The surface covered by this binder consisted mostly of loops, with exposed hydrophobic side chains lying among arginines, aspartates and serines. It belonged to a DUF4325 domain-containing protein from Gammaproteobacteria, and the binder was a helical miniprotein of 67 residues. Every structure and effect described here was computed, not measured.

Target sequence: MTVINIAKDFSRTPFGRYLDDGAHSGERFREEVLIPALNTSSSEVVVDFSGLSLGVASSFIEEAFGGLVRKGFDEKSLLRKLKVVDDMGVYQHQVFDFIAQESHRQC

Starting binder sequence: SSEVAEAVRRFFLLYAARGDRYTVEELEEGIRIFEGLREKYRDDPDLAEDLREIIEYARIQLAKAQQ

Here is the predicted structure of the unmutated complex.
């Protein structure tokens, strides 16, 4: 089991969608953190949203997680392997909604 | 939640409302607000660093909007 805390392991201020939006974009998180973890972990990958006291943009979440589908991960495999920790459940809903939306778009 | 968290939420609300885009005027106003907050909270090093990163993000968006 691999646990990624965004605030501690990536940025307290994950703002931006693409690499050219800044240092801590959703594209960078996907490419440098999420995909490596998904490819190397034999068990669940847990993404923990705690500690983001200033929030996180929906464009960051969509690029990081909807972008997994665009990069070739299938929704069924993501639903089994990916777990989200979020005290309020708001970011968890967004993560899986973006994955589902992108999966359906590609059908 | 803090004054800073509210300012950041308002800034993101504008972003979402415009389809992930800001106008030059919105970015300039946002930068002024965040610079003021960074000075006000200069004695909180974590918050000051968070504000520095938000200002950096906003300046990158401003440079793009002015191209």
């Amino acid at each position: 089991m691999t646990v990624i805390n965004i605030a501690k392991d990536f940025s307290r201020t994950p703002f931006g969608r693409y690499l050219d939006d800044g240092a801590h974009s959703g594209e960078r998180f996907r490419e440098e953190v999420l995909i490596p973890a998904l490819n190397t972990s034999s068990s669940e990958v847990v993404v923990d949203f705690s500690g983001l006291s200033l929030g996180v943009a929906s464009s960051f979440i969509e690029e990081a997680f909807g972008g997994l589908v665009r990069k070739g991960f299938d929704e069924k495999s993501l639903l089994r392997k990916l777990k989200v920790v979020d005290d309020m459940g708001v970011y968890q809903h967004q993560v899986f909604d973006f994955i589902a939306q992108e999966s359906h778009r590609q059908c | 939640s803090s004054e800073v968290a509210e300012a950041v939420r308002r800034f993101f609300l504008l972003y979402a409302a415009r389809g992930d885009r800001y106008t030059v005027e919105e970015l300039e106003e946002g930068i002024r607000i965040f610079e003021g907050l960074r000075e006000k909270y200069r004695d909180d090093p974590d918050l000051a660093e968070d504000l520095r990163e938000i200002i950096e993000y906003a300046r990158i968006q401003l440079a793009k909007a002015q191209q």

At the outset, the binder's first helix laid V4, V8 and F12 against a hydrophobic patch formed by target F15, L54 and A57. Its third helix added I54 and Y57 around target F15, flanked by salt bridges from binder D50 to target R12 and from binder K64 to target D20 and D21. Each mutant was made from the parent sequence, meaning the best design up to that point.

With V8S/D20E, predicted affinity rose. In the first helix, serine gave up valine's contact with target F15 but stayed against target L54 and hydrogen bonded to its backbone. In a binder loop, glutamate kept the aspartate's salt bridge to target R17 and, being one carbon longer, also lay against that arginine and target S59. Either the new hydrogen bond or the longer reach may have helped. Both changes were carried forward.

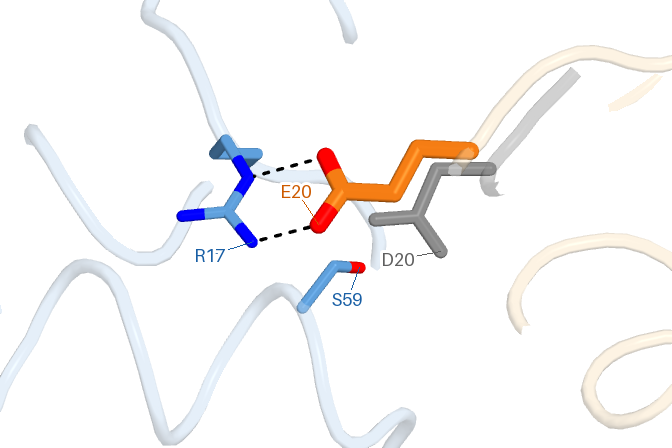
Binder change D20E beside target R17 and S59, with the old side chain in gray, the new one in orange and target residues in blue. Only one of the repeated predictions is pictured each time, with dashes for its possible hydrogen bonds; the description keeps to bonds found in a majority of the models.

Y57R made predicted binding much weaker. The tyrosine in the third helix had covered target F15, G16 and D21, whereas arginine touched only F15. The binder shifted, and its E20 and K64 lost their salt bridges, although its R21 picked up target D20 and D21. A positive charge might seem suited to those nearby acids, but the flat ring was apparently more useful for seating the helix. The parent sequence was kept.

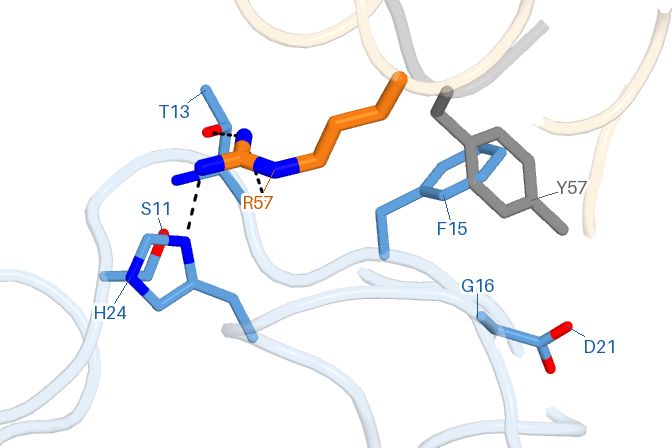
Binder change Y57R, with target residues including F15, G16 and D21.

The mutant S8Y/F12I/Q61R scored far below the parent sequence and was dropped. It could not be placed reliably on the target, so its contacts were unknown. Previously, binder S8 had bonded to the backbone of target L54, F12 had rested on target F15 and A57, and Q61 had bonded to target D21. Crowding by tyrosine and loss of the ring at position 12 were plausible causes, but neither was tested alone.

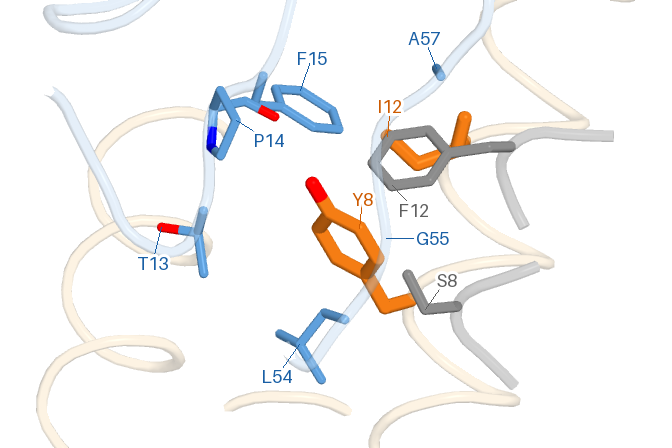
Binder changes S8Y and F12I near target F15, L54 and A57.

S8T/Y15F/D50N brought a large predicted loss and was also discarded, with no dependable binding arrangement to inspect. Two changes lay in the first helix, adding a methyl group beside target L54 and removing the hydroxyl from a tyrosine that had touched target S59. The third neutralized binder D50, which had paired with target R12 and hydrogen bonded to target S53. Asparagine has a similar shape but cannot form a salt bridge, which may have contributed.

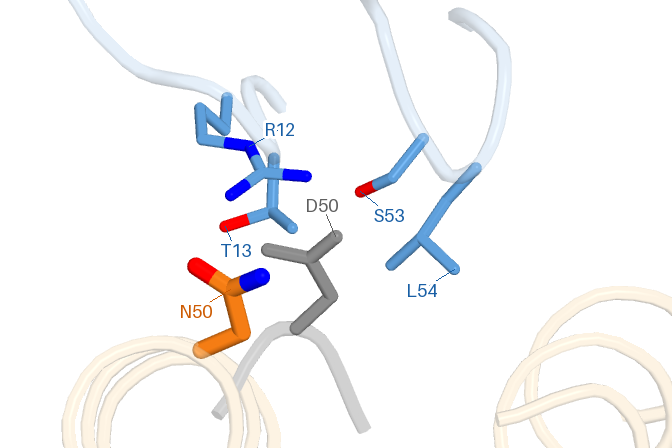
Binder change D50N among target R12, T13, S53 and L54.

Under Q61M, the modelled interface improved. Glutamine in the third helix had hydrogen bonded to target D21, while methionine only grazed that residue, so the contacts did not explain the gain. One possibility is that the hydrogen bond did little to repay the cost of taking polar groups out of water. M61 became part of the parent sequence.

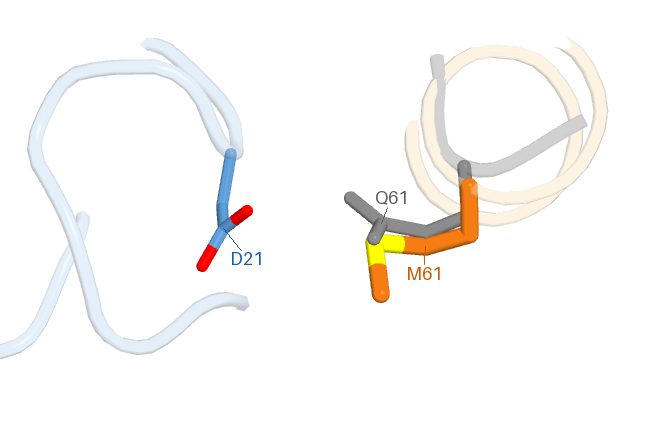
Binder change Q61M next to target D21.

With D50A/Y57F, predicted affinity fell, and neither change was kept. Alanine still touched target L54 but lost the salt bridge to target R12 and the contact with target T13. The hydrogen bond from binder S8 also disappeared. Phenylalanine covered target F15 and G16 as tyrosine had, so the missing carboxylate seemed a likelier cause than the missing hydroxyl.

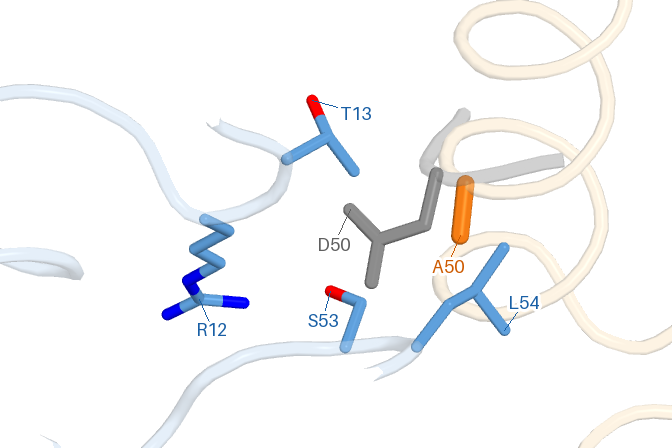
Binder change D50A with target R12, T13, S53 and L54.

D46E left predicted binding essentially unchanged. Aspartate in the third helix had simply leaned against target R12, and the longer glutamate formed a salt bridge with it. Binder D50, however, lost its packing against the same arginine. A second acid may have had little to offer an already paired charge, and the parent sequence retained D46.

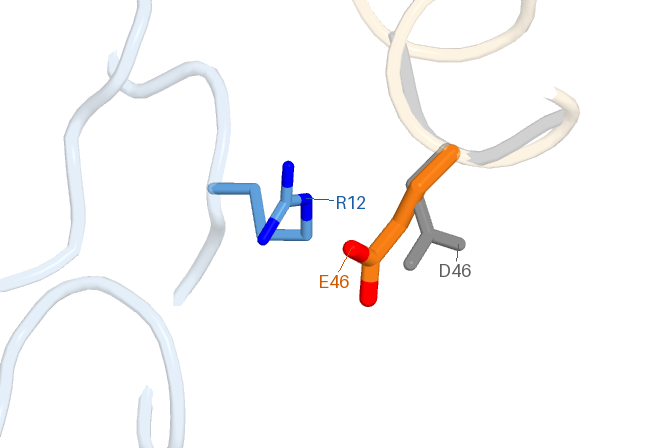
Binder change D46E beside target R12.

V4P/S8V/F12H, all in the first helix, produced a predicted gain. Proline made only glancing contact with target L54, and the restored valine at position 8 lay against that leucine without serine's hydrogen bond. Histidine kept a flat ring, now a more polar one, on target F15 and A57. Elsewhere, binder L51 replaced I54 against target L54. Proline is often tolerated near the start of a helix, and the group may have settled better around the leucine, though no single change could be credited. This mutant became the parent sequence.

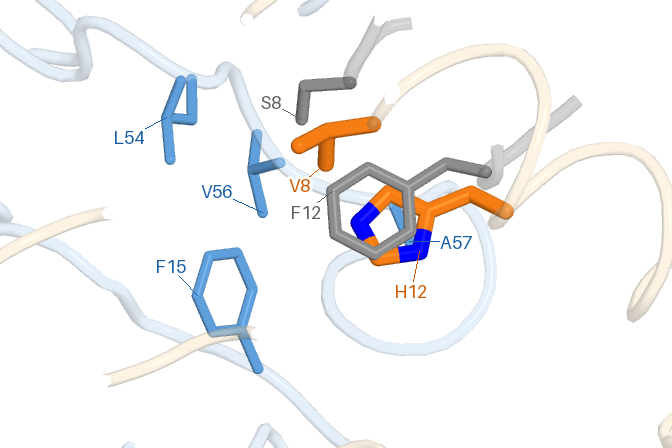
Binder changes F12H and S8V with target F15, L54, V56 and A57.

After P4M/H12I/K64W, the modelled interface deteriorated sharply, and the mutant was set aside. No trustworthy placement of the binder emerged. Tryptophan could not supply the salt bridges that K64 had made to target D20 and D21, isoleucine removed the ring facing target F15 and A57, and methionine added length near target L54. Isoleucine at position 12 had now appeared in two large predicted losses, both times with other changes.

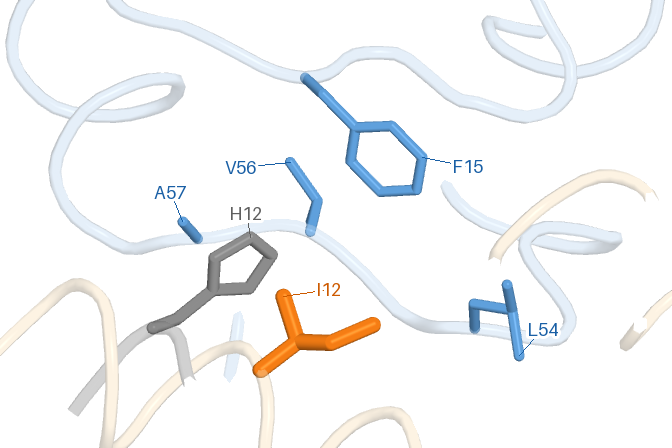
Binder change H12I, with the mutant laid onto the parent's pose, near target F15, L54, V56 and A57.

For H12R/D50G/I54V, predicted affinity fell steeply, so the parent sequence stood. The new arginine hydrogen bonded to the backbone of target P14, L54 and G55, and valine touched target T13 and F15. Glycine made a backbone hydrogen bond to target T13 but gave up the aspartate's links to target R12 and S53, while binder Y57 slipped off target G16 and D21. The new bonds apparently could not make up for what was lost, and glycine may also have loosened the third helix.

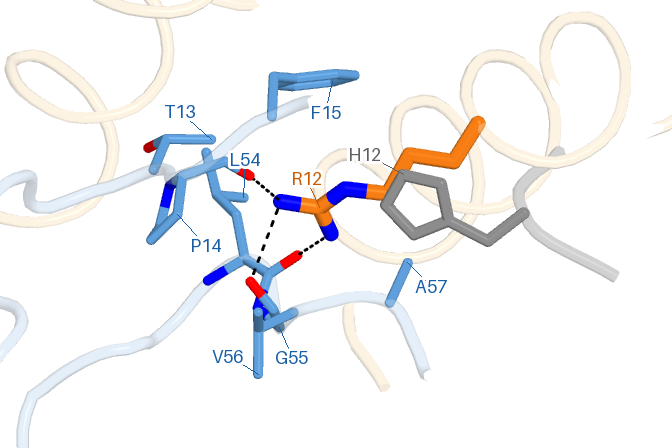
Binder change H12R with target residues including P14, F15, L54, G55 and V56.

E53R/I54A scored about level with the parent sequence and was not adopted. In the third helix, position 53 stayed against target T13 despite the charge reversal, suggesting that this contact depended little on charge. Alanine still reached target F15, and binder V8 now touched that ring too, perhaps compensating for the smaller side chain.

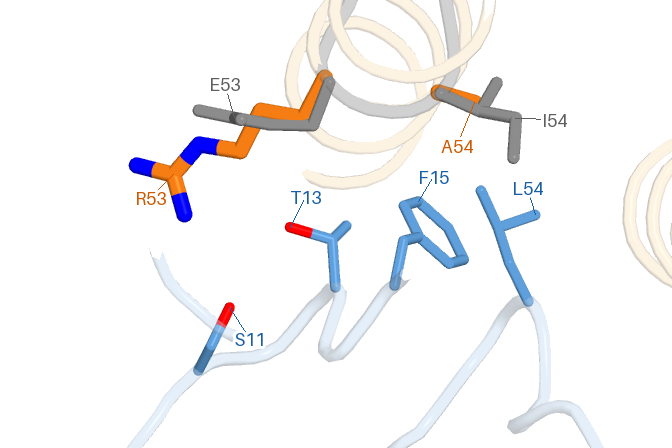
Binder changes E53R and I54A near target S11, T13, F15 and L54.

P4I/D50F/Y57L led to a heavy predicted loss and was abandoned. The binder's position was too uncertain for new contacts to be read. Isoleucine added bulk where proline had brushed target L54, phenylalanine put a large uncharged group in place of the acid serving target R12 and S53, and leucine removed the ring that had covered target F15, G16 and D21. Disturbing both third-helix sites at once probably cost more than added hydrophobicity could return.

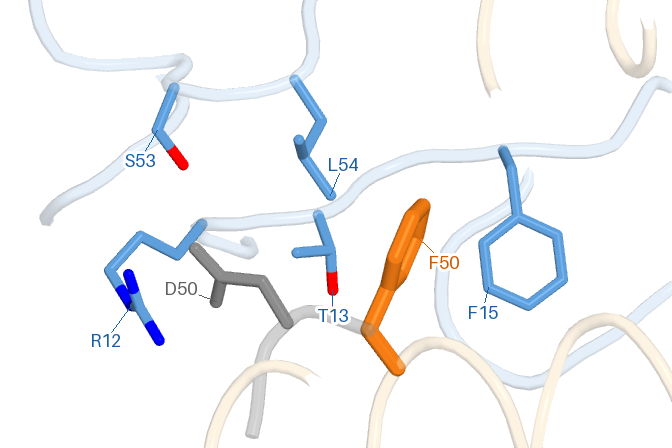
Binder change D50F among target R12, T13, F15, S53 and L54.

With D46E/Q66R, predicted affinity held steady. Glutamate again added a salt bridge to target R12 without evident benefit. Position 66, near the end of the third helix, made no lasting contact with the target as either glutamine or arginine. Neither change was carried forward.

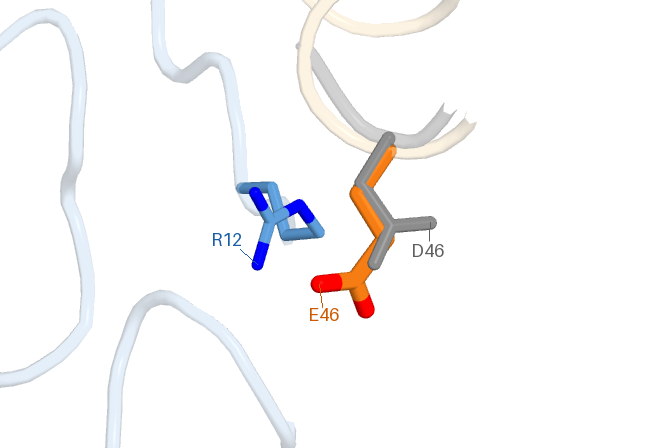
Binder change D46E, from the D46E/Q66R mutant, alongside target R12.

A16D made no appreciable difference to predicted binding. Alanine in the first helix had made no consistent contact, whereas aspartate hydrogen bonded to target S58. At the rim of an interface, such a bond may merely replace one to water. The parent sequence kept its alanine.

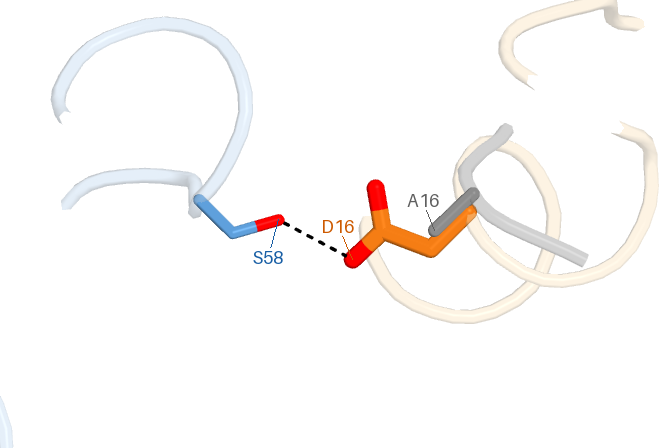
Binder change A16D next to target S58.

For E20K/I54V, predicted binding was far weaker, and the mutant was rejected. The loop glutamate had paired with target R17, but lysine, sharing the arginine's charge, found no stable partner. Valine preserved the contact with target F15. Because even alanine had been tolerated at binder position 54 in another mutant, the charge reversal was the more likely cause, although valine was never tested alone.

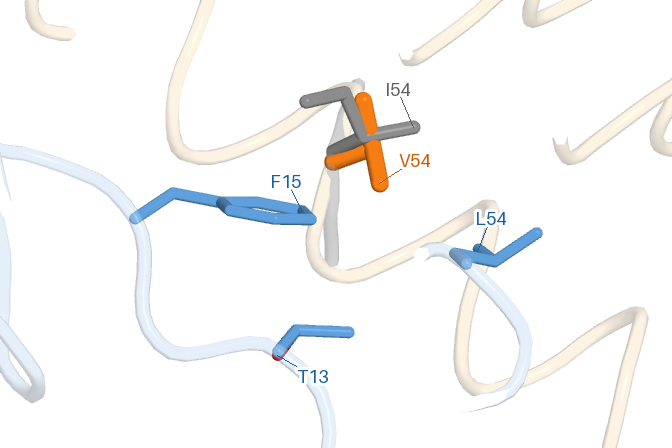
Binder change I54V near target T13, F15 and L54.

H12D/Y15Q/E20Y scored below the parent sequence and was not kept. Aspartate hydrogen bonded to target S58 and S59 but no longer covered target F15, and glutamine hardly reached target S59, where binder Y15 had rested. The new loop tyrosine spread over target R17, Y18, D21 and S59, bonding to D21 and to the backbone of R17, but could not form a salt bridge. These extra contacts seemed to be worth less than the charge pair and ring packing they replaced.

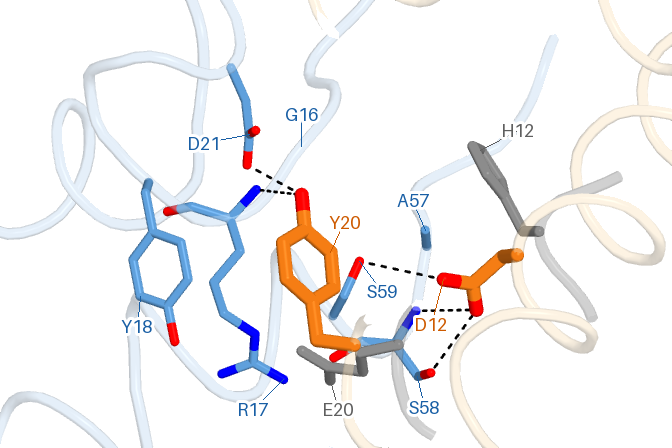
Binder changes E20Y and H12D with target residues including R17, Y18, D21, S58 and S59.

The best design overall was the one produced by V4P/S8V/F12H. With position 8 back at valine, it differed from the start by V4P/F12H/D20E/Q61M. It scored far above the starting binder, and its interface was predicted with confidence.

Final binder sequence: SSEPAEAVRRFHLLYAARGERYTVEELEEGIRIFEGLREKYRDDPDLAEDLREIIEYARIMLAKAQQ

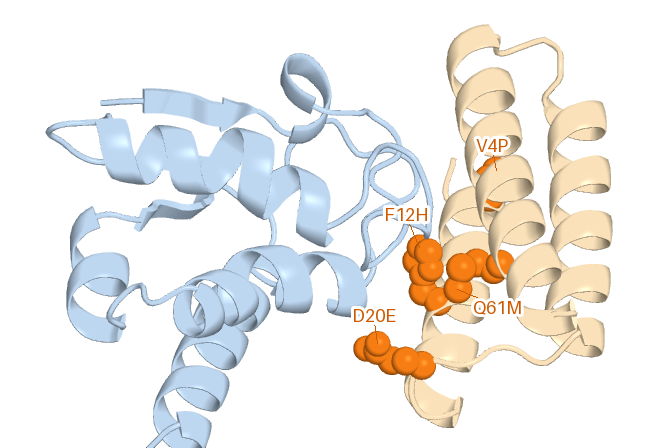
The whole final complex, with the target in pale blue, the binder in pale orange and the side chains that differ from the start as orange spheres.

Taken together, the predictions favored a binder that covered target F15 and L54 and paired the charges around them. Target F15 was best served by flat rings, with tyrosine at binder position 57 and histidine or phenylalanine at 12, while binder position 54 could be as small as alanine in one combination. Target L54 was met by a small side chain, valine or serine, at binder position 8, joined in the final design by L47 and L51. Around this center, the favored binder placed aspartate at 50 for target R12 and S53, glutamate at 20 for target R17, and lysine at 64 for target D20 and D21. It also kept tyrosine at 15 against target S59, and methionine was preferred to glutamine at 61.

The clearest thing to avoid was arginine in place of binder Y57. Mutants that removed the acid at 50 or 20, the lysine at 64 or the ring at 12 also lost predicted affinity, though each carried other changes too. Extra polar contacts from rim positions 16 and 46 brought no predicted gain, so the predictions favored preserving the central rings and existing charge pairs over adding more bonds.